# Designing a minibinder for a bacterial methyltransferase

The target is a bacterial methylated-DNA--protein-cysteine methyltransferase.

Target sequence: MERTVEPLLNRLIDTPLGSMIAATDGDAIVSLDFADEAPDFPNSDHPLLLRLEKELGEYFAGKRRTFDLPLAPRGTPFQLAVWERLRTIPYGETISYAQEAERLGNPKAVRAVASANGRNPISILIPCHRVIATGGGLGGYSGGVEKKAFLLALERHPKSR

Starting binder: QEEEESSEEEEELIKIMKFFKKRFKKFLKRFAKSKNPSPEEIKEMESNFLKNLEFLLKILLKQ

The predicted pose of the binder on its target:
């Protein structure tokens, strides 16, 4: 982070998982996370936020598998490396936390990658929901395991045959 | 005691299903307003949602 934090523009987006707050720095999506209640910030109509809302609608309708938006998540170098590798997991596929750690070059870092997954600032677009426990269990999800189950169920319904 | 825990688990799953059903109805209403889908397309989306909900339950029950 080479400059002071710019003012973020925020938008409340309703989804089948619940209300979510998206934020942009003007050039990229920097966060998408679950919200408790209606926030007290002004709701922005910035083009990137409107495009994100549109693409999320298409995704939940089963009409979109990939997102075409610039992302700029903020985190440590380790977190950024984990999140970048998460983006390579295709729609409808999963890997284990052990496989994720191995792909990062450190099979002993399973707890560290799981922690980084939980700190994912851009839910869905950085697909941490596609990482599951080696035994097939869901593991964790910052928004609740039922939301992870919903996303996995949604992604198992292929539309592009 | 296990019957009690199973009953509490069933109640939690019912709450989860009600949550997603409510959210899906809200989503579908907004999607319909925005995209103006045909009645048949709406029926297809509802059918797919129910199939996804059934699969979601299977995932949660195996935890």
């Amino acid at each position: 982070m080479e400059r002071t934090v710019e003012p973020l523009l925020n938008r409340l987006i309703d989804t089948p998982l619940g209300s979510m707050i998206a934020a942009t720095d003007g050039d990229a999506i920097v966060s998408l996370d679950f919200a408790d209640e209606a926030p007290d910030f002004p709701n922005s109509d910035h083009p990137l936020l409107l495009r994100l809302e549109k693409e999320l609608g298409e995704y939940f309708a089963g009409k979109r598998r990939t997102f075409d938006l610039p992302l700029a998540p903020r985190g440590t170098p380790f977190q950024l490396a984990v999140w970048e590798r998460l983006r390579t997991i295709p729609y409808g596929e999963t890997i284990s936390y052990a496989q994720e750690a191995e792909r990062l070059g450190n099979p002993k870092a399973v707890r560290a990658v799981a922690s980084a997954n939980g700190r994912n600032p851009i839910s869905i677009l950085i697909p941490c929901h596609r990482v599951i426990a080696t035994g097939g269990g869901l593991g964790g999800y910052s928004g609740g395991v039922e939301k992870k189950a919903f996303l996995l169920a949604l992604e198992r319904h292929p539309k592009s045959r | 005691q296990e019957e009690e825990e199973s009953s509490e688990e069933e109640e939690e799953l019912i709450k989860i299903m009600k949550f997603f059903k409510k959210r899906f109805k809200k989503f579908l209403k907004r999607f319909a307003k925005s995209k103006n889908p045909s009645p048949e397309e709406i029926k297809e989306m509802e059918s797919n949602f129910l199939k996804n909900l059934e699969f979601l339950l299977k995932i949660l029950l195996k935890q």

Every structure here, and every gain, loss or tie, is a computational estimate rather than a measurement.

## 1. What do F19L and R30L do in the binder's first helix?

Predicted affinity decreases sharply relative to the template, the best design so far, which here is the starting binder. Phe19 rests on the target's Leu17, which the smaller leucine no longer holds. Leu30 still touches the target's Asp14 but cannot form arginine's salt bridge, and the binder's Arg23 also loses its bridge to that aspartate. Either replacement could be responsible, and neither is kept.

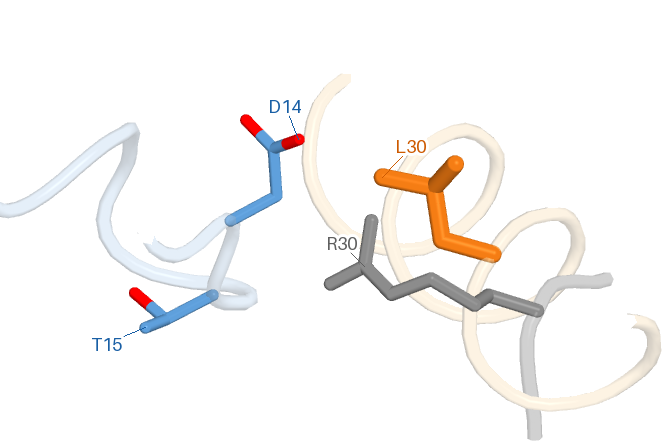
R30L is shown near the target's Asp14 and Thr15, with the old side chain gray, the new one orange and target residues blue. These views use one predicted model apiece and draw its polar contacts as dashes; the text follows the consensus of the predictions, so the two can differ.

## 2. How does K35M in the first helix fare with N48F and F55E in the second?

The mutant scores above the template. Asn48 only grazes the target, whereas Phe48 lies against its Ala61, Gly62, Leu154 and His157, plausibly burying nonpolar surface. Glu55 keeps phenylalanine's contacts with the target's Ala153 and Arg156 and adds a salt bridge to the arginine. Met35 gives up a bridge to the target's Glu58 but removes a like charge near its Lys54. The credit cannot be divided, and all three replacements enter the new template.

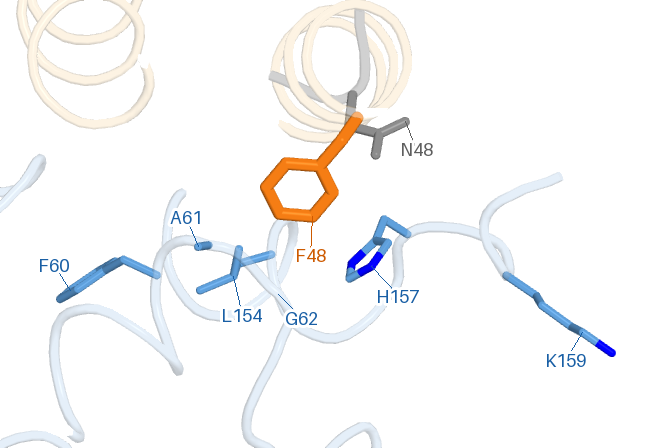
N48F is shown with the target's Ala61, Gly62, Leu154 and His157.

## 3. What follows from L28V in the first helix and S47D in the second?

This pair ranks worse and is dropped. Leu28 reaches the target's Ala61, while the shorter valine does not, and the binder's Phe24 slips off the target's Pro16 and Phe150. Position 47 has no stable contact with either side chain. Valine's weaker preference for helices may contribute, but the contacts do not settle the cause.

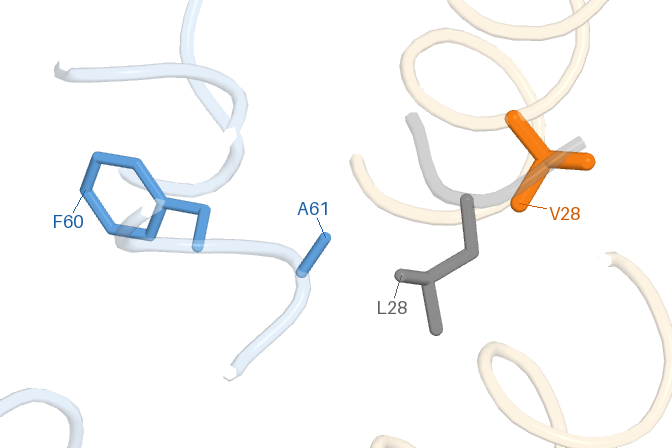
L28V is shown beside the target's Phe60 and Ala61.

## 4. What happens with F20L and R30E, both in the first helix?

The combination is computed to be strongly unfavorable. Phe20 spans the target's Leu17, Glu146, Lys147 and Phe150, but leucine retains only Phe150. Glu30 puts a negative charge beside the target's Asp14, where arginine offers a complementary one. Reduced packing and charge repulsion are both plausible costs, and the template stands.

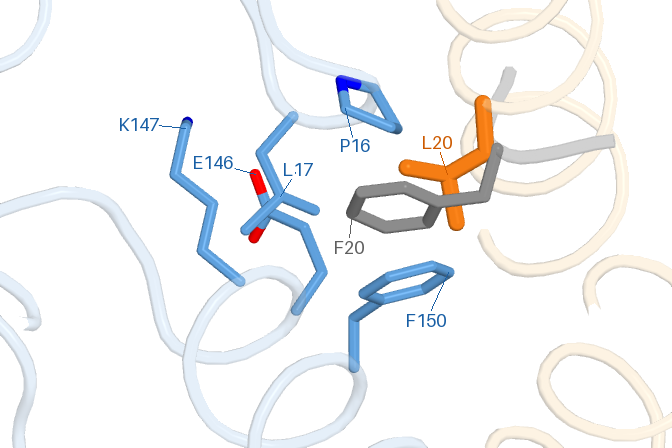
F20L is shown among the target's Leu17, Glu146, Lys147 and Phe150.

## 5. How does the design respond to F20W in the first helix and E55P in the second?

It scores far below the template, and the mutant is set aside. The prediction cannot place the binder reliably, so the new contacts are unknown. Tryptophan may be too bulky for Phe20's site by the target's Leu17 and Phe150. Proline cannot replace Glu55's bridge to the target's Arg156, and it tends to disrupt helices.

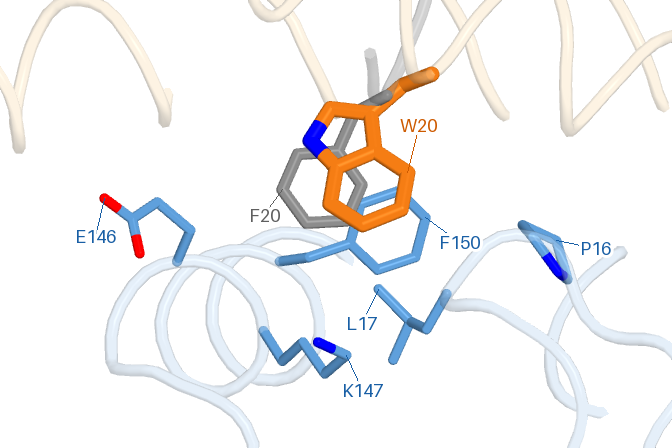
F20W is shown near the target's Pro16, Leu17, Lys147 and Phe150.

## 6. What is the effect of R23D and F24V in the first helix, with E40Y in the second?

Predicted affinity falls steeply, and again no dependable binding arrangement emerges. In the template, Arg23 pairs with the target's Asp14 and hydrogen-bonds to the backbone of its Thr15 and Pro16, while Phe24 touches its Pro16 and Phe150. Aspartate might repel Asp14, and valine offers less nonpolar surface. The binder's Glu40 has no lasting contact to lose. None of these replacements is retained.

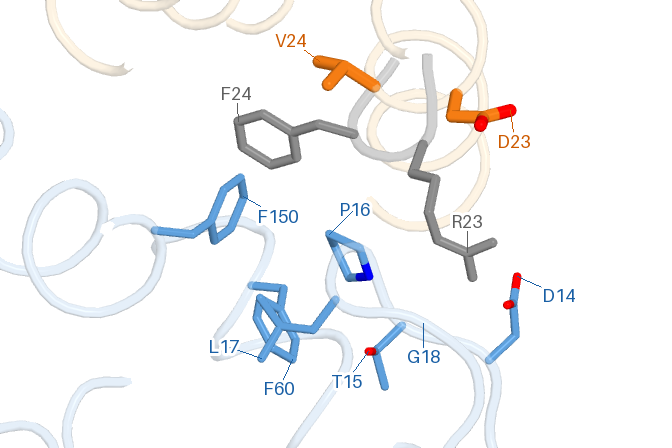
R23D and F24V, overlaid on the template's pose, are shown with the target's Asp14, Pro16 and Phe150.

## 7. Where does R23N in the first helix lead, together with M45T and E55D in the second?

The mutant ranks about level with the template, which stays. Asn23 still lies on the target's Pro16 and Gly18 but loses arginine's salt bridge and backbone hydrogen bonds. The shorter Asp55 keeps the target's Ala153 and loses its Arg156. Thr45 gains a contact with the target's Ala61, and the binder's Phe27 reaches its Asp14 and Thr15. The lost bridges therefore seem dispensable, or are offset by the new packing.

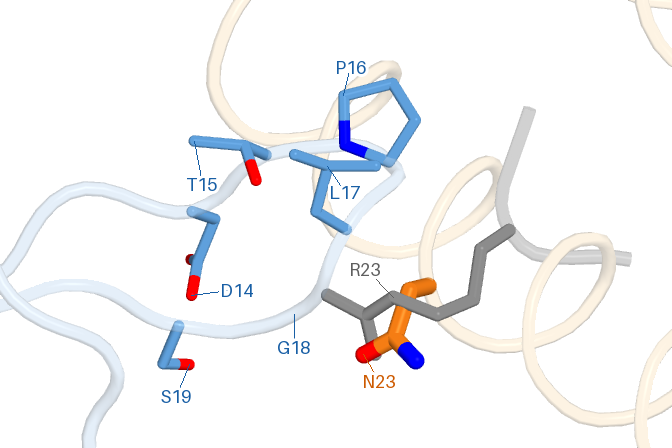
R23N is shown along the target's Asp14, Thr15, Pro16 and Gly18.

## 8. What about R23L and R30K in the first helix, with F48Y in the second?

This mutant ranks far worse and is discarded. Leu23 trades arginine's polar bonds for packing on the target's Pro16, Leu17 and Gly18, while Lys30 preserves the bridge to its Asp14. Tyr48 keeps phenylalanine's partners and adds a hydrogen bond to the backbone of the target's Leu154. The binder's Phe27 and Leu28 lose the target's Ala61. Burying a hydroxyl could be costly, but these contacts do not explain so large a drop.

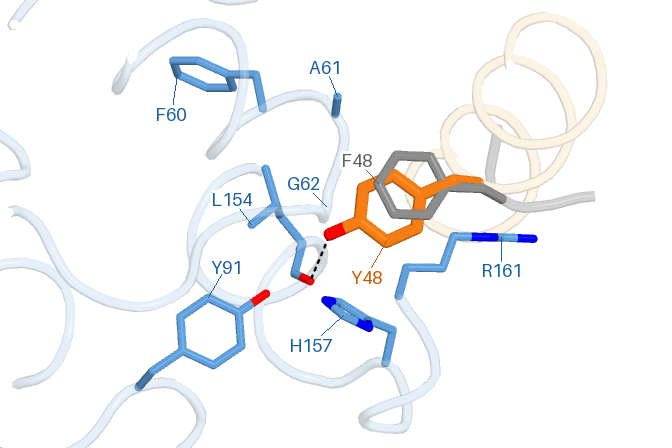
F48Y is shown with the target's Ala61, Gly62, Leu154 and His157.

## 9. How do F20T and F27H in the first helix combine with K51M in the second?

A large decrease in predicted affinity results, with no trustworthy placement of the binder. The template's Phe27 covers the target's Pro16, Gly57, Phe60 and Ala61, a nonpolar patch that probably suits histidine less well. Threonine is small and polar for Phe20's site by the target's Leu17 and Phe150. Lys51 touches the target's Pro158, but methionine's effect there is unknown. The template is unchanged.

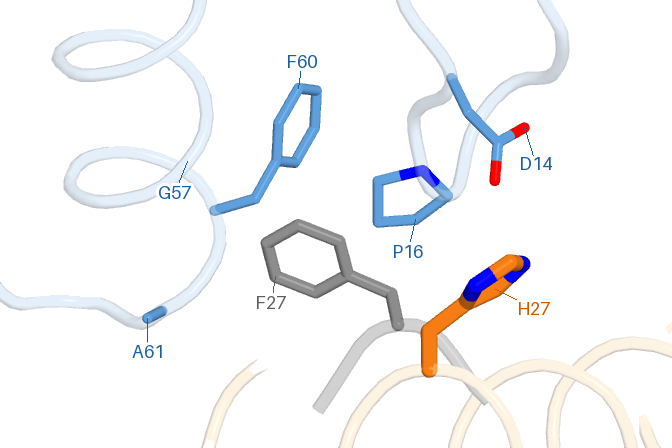
F27H, overlaid on the template's pose, is shown with the target's Pro16, Gly57, Phe60 and Ala61.

## 10. What comes of I16V and F27W in the first helix, plus L56F in the second?

The set is computed to be highly unfavorable and is not adopted. Val16 loses isoleucine's contact with the target's Glu146. Trp27 hydrogen-bonds to the backbone of the target's Asp14 but leaves its Ala61. Phe56 adds Glu146 to leucine's target partners, Ala149 and Phe150. The binder shifts, suggesting that the larger rings may gain contacts at the expense of the overall fit.

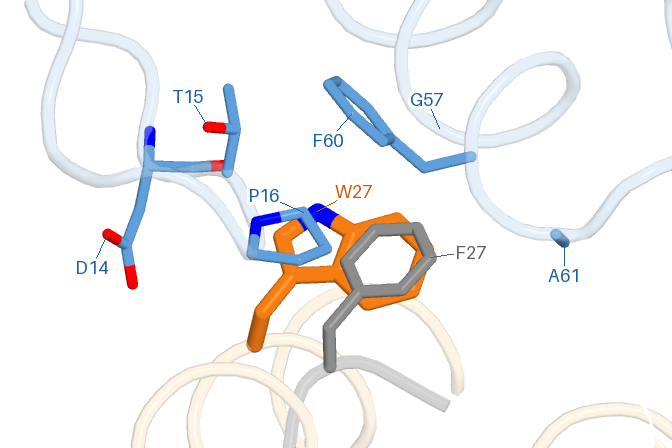
F27W is shown with the target's Asp14, Thr15, Pro16 and Phe60.

## 11. How do K51R and I59F affect the second helix?

The mutant scores well below the template, a large loss, and is dropped. Ile59 nestles among the target's Leu138, Ala149, Leu152, Ala153 and Arg156, whereas phenylalanine reaches only Leu138 and Ala149. A flat ring may fit this site less well than a branched chain. Meanwhile Arg51 loses lysine's contact with the target's Pro158 and brings positive charge near its Lys159.

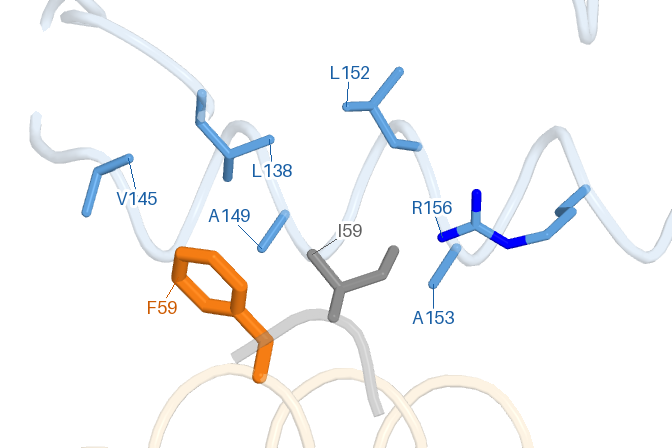
I59F is shown among the target's Leu138, Ala149, Leu152, Ala153 and Arg156.

## 12. What does F27H in the first helix do alongside E44D and L56A in the second?

Predicted affinity decreases greatly, so the template stays. The binder moves, and His27 leaves the target's Gly57, Phe60 and Ala61 to lie along its Pro16, Leu17 and Gly18. Ala56 still meets the target's Ala149 and Phe150, but with less bulk than leucine. Asp44 merely brushes the target's Lys159. Weaker nonpolar anchoring at binder position 27, 56 or both could account for the movement.

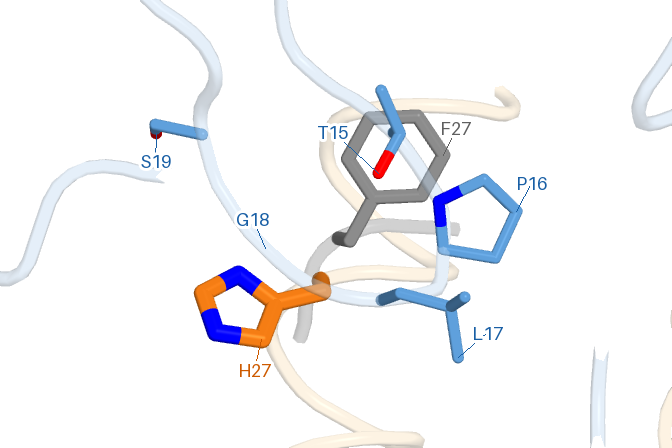
F27H is shown near the target's Pro16, Leu17 and Gly18, with the template overlaid on the mutant's pose.

## 13. What is the result of I16M and F31E in the first helix?

The pair ranks much worse and is left behind. Phe31 lies across the target's Gly57, Glu58, Ala61 and Lys63. Glutamate keeps only Gly57 and Ala61, whose nonpolar surfaces offer its charge no partner. Met16 hardly reaches the target's Glu146, which isoleucine rests on. The binder shifts, perhaps because packing loosens at both sites.

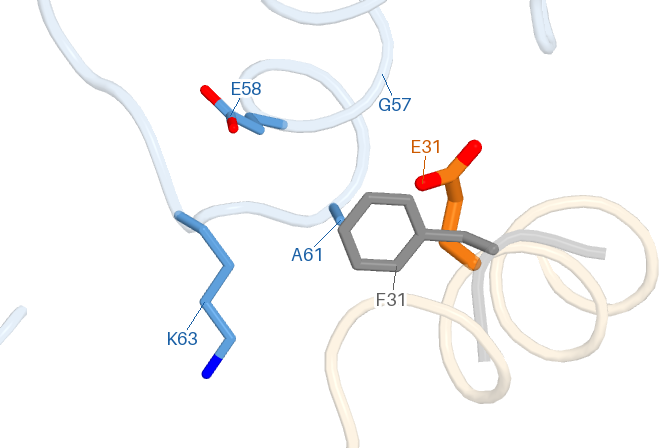
F31E is shown beside the target's Gly57, Glu58, Ala61 and Lys63.

## 14. What happens when R30K in the first helix joins K43R in the second?

Predicted affinity is essentially unchanged, and the template is kept. Lys30 does not maintain arginine's bridge to the target's Asp14, and position 43 stays out of steady contact. This bridge appears optional, so its loss alone is unlikely to explain mutants 1 and 4. The tie also points toward R23L or F48Y as the trouble in mutant 8.

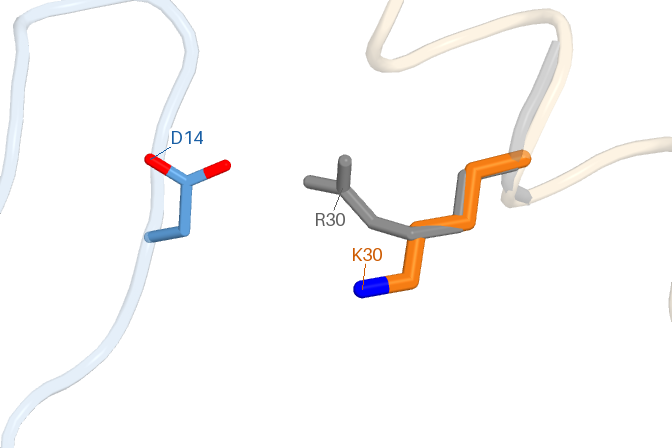
R30K is shown near the target's Asp14.

## 15. How does F31M in the first helix fare with E40I and F48Y in the second?

These replacements are computed to be very unfavorable, and none is carried forward. Met31 only skims the target's Gly57 and Ala61, where phenylalanine packs. The binder shifts, and Tyr48 leaves the target's Ala61, Gly62 and Leu154 to hydrogen-bond with the backbone of its Arg156. Position 40 remains without a stable partner. Both Tyr48 mutants fare poorly, hinting that the hydroxyl is unwelcome, though neither isolates it.

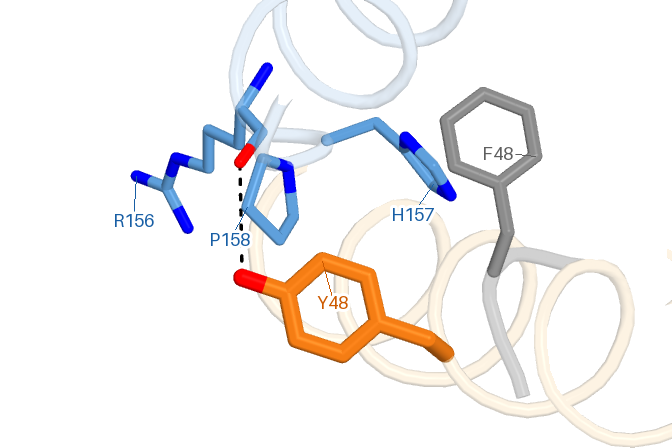
F48Y is shown near the target's Arg156, His157 and Pro158, with the template overlaid on the mutant's pose.

## 16. What do R23S in the first helix and L56M in the second bring?

Predicted affinity increases, and this mutant becomes the template. Ser23 touches only the target's Pro16, giving up arginine's salt bridge and backbone hydrogen bonds. Met56 keeps leucine's contacts with the target's Ala149 and Phe150. The binder's Phe19 gains the target's Gly18 and Lys147, although its Phe27 and Leu28 lose the target's Ala61. A small serine may let the helix settle, or flexible methionine may fit better, but the contacts cannot decide between them.

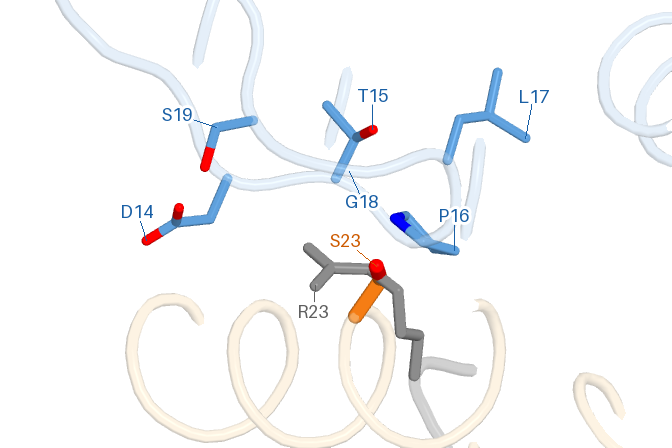
R23S is shown along the target's Asp14, Thr15, Pro16 and Gly18.

## 17. What changes with L50E and N52L in the second helix?

The mutant scores about the same as the template, which is retained. Position 50 makes no steady target contact either way. Leu52 keeps asparagine's contacts with the target's Phe150 and Leu154 and adds its His157. However, the binder's Glu44 and Glu55 lose their bridges to the target's Lys159 and Arg156, respectively, so gains and losses may cancel.

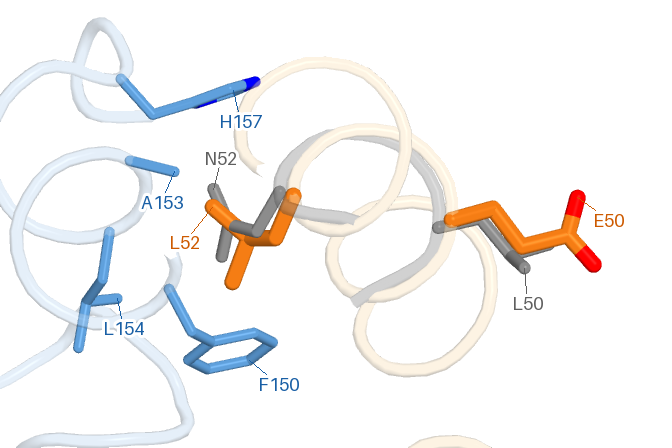
N52L and L50E are shown with the target's Phe150, Ala153, Leu154 and His157.

## The resulting design

The best design overall is mutant 16. It carries R23S, K35M, N48F, F55E and L56M, ranks better than the starting binder and has a confidently predicted interface.

Final binder: QEEEESSEEEEELIKIMKFFKKSFKKFLKRFAKSMNPSPEEIKEMESFFLKNLEEMLKILLKQ

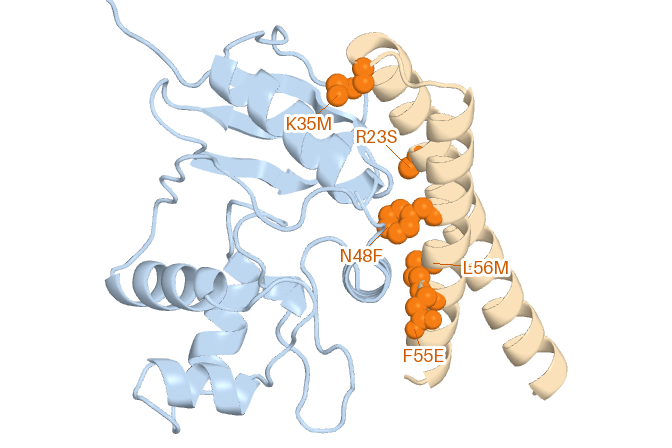
The whole final complex is shown with the target pale blue, the binder pale orange and side chains that differ from the start as orange spheres.

## What this target wants from a binder

The predictions favor closely fitted nonpolar side chains on both helices, though every mutant combines replacements, so each preference is an inference.

On the binder's first helix, they favor phenylalanine at 19 and 20 against the target's Leu17 and Lys147, at 27 against its Pro16 and Phe60, and at 31 against its Gly57. Every mutant altering one of these rings scores far lower. Ile16 is worth keeping beside the target's Glu146, and a small polar residue such as serine suits binder position 23.

On the second helix, the predictions favor Phe48 between the target's Ala61 and Leu154, methionine or leucine at 56 against its Ala149 and Phe150, and branched Ile59 by its Leu138 and Leu152. Glu55 complements the target's Arg156, although individual salt bridges seem to matter less than packing.

The computed results argue against acidic binder residues at 23 or 30 near the target's Asp14, glutamate at 31, tyrosine at 48, proline at 55, and aromatic rings at 56 or 59.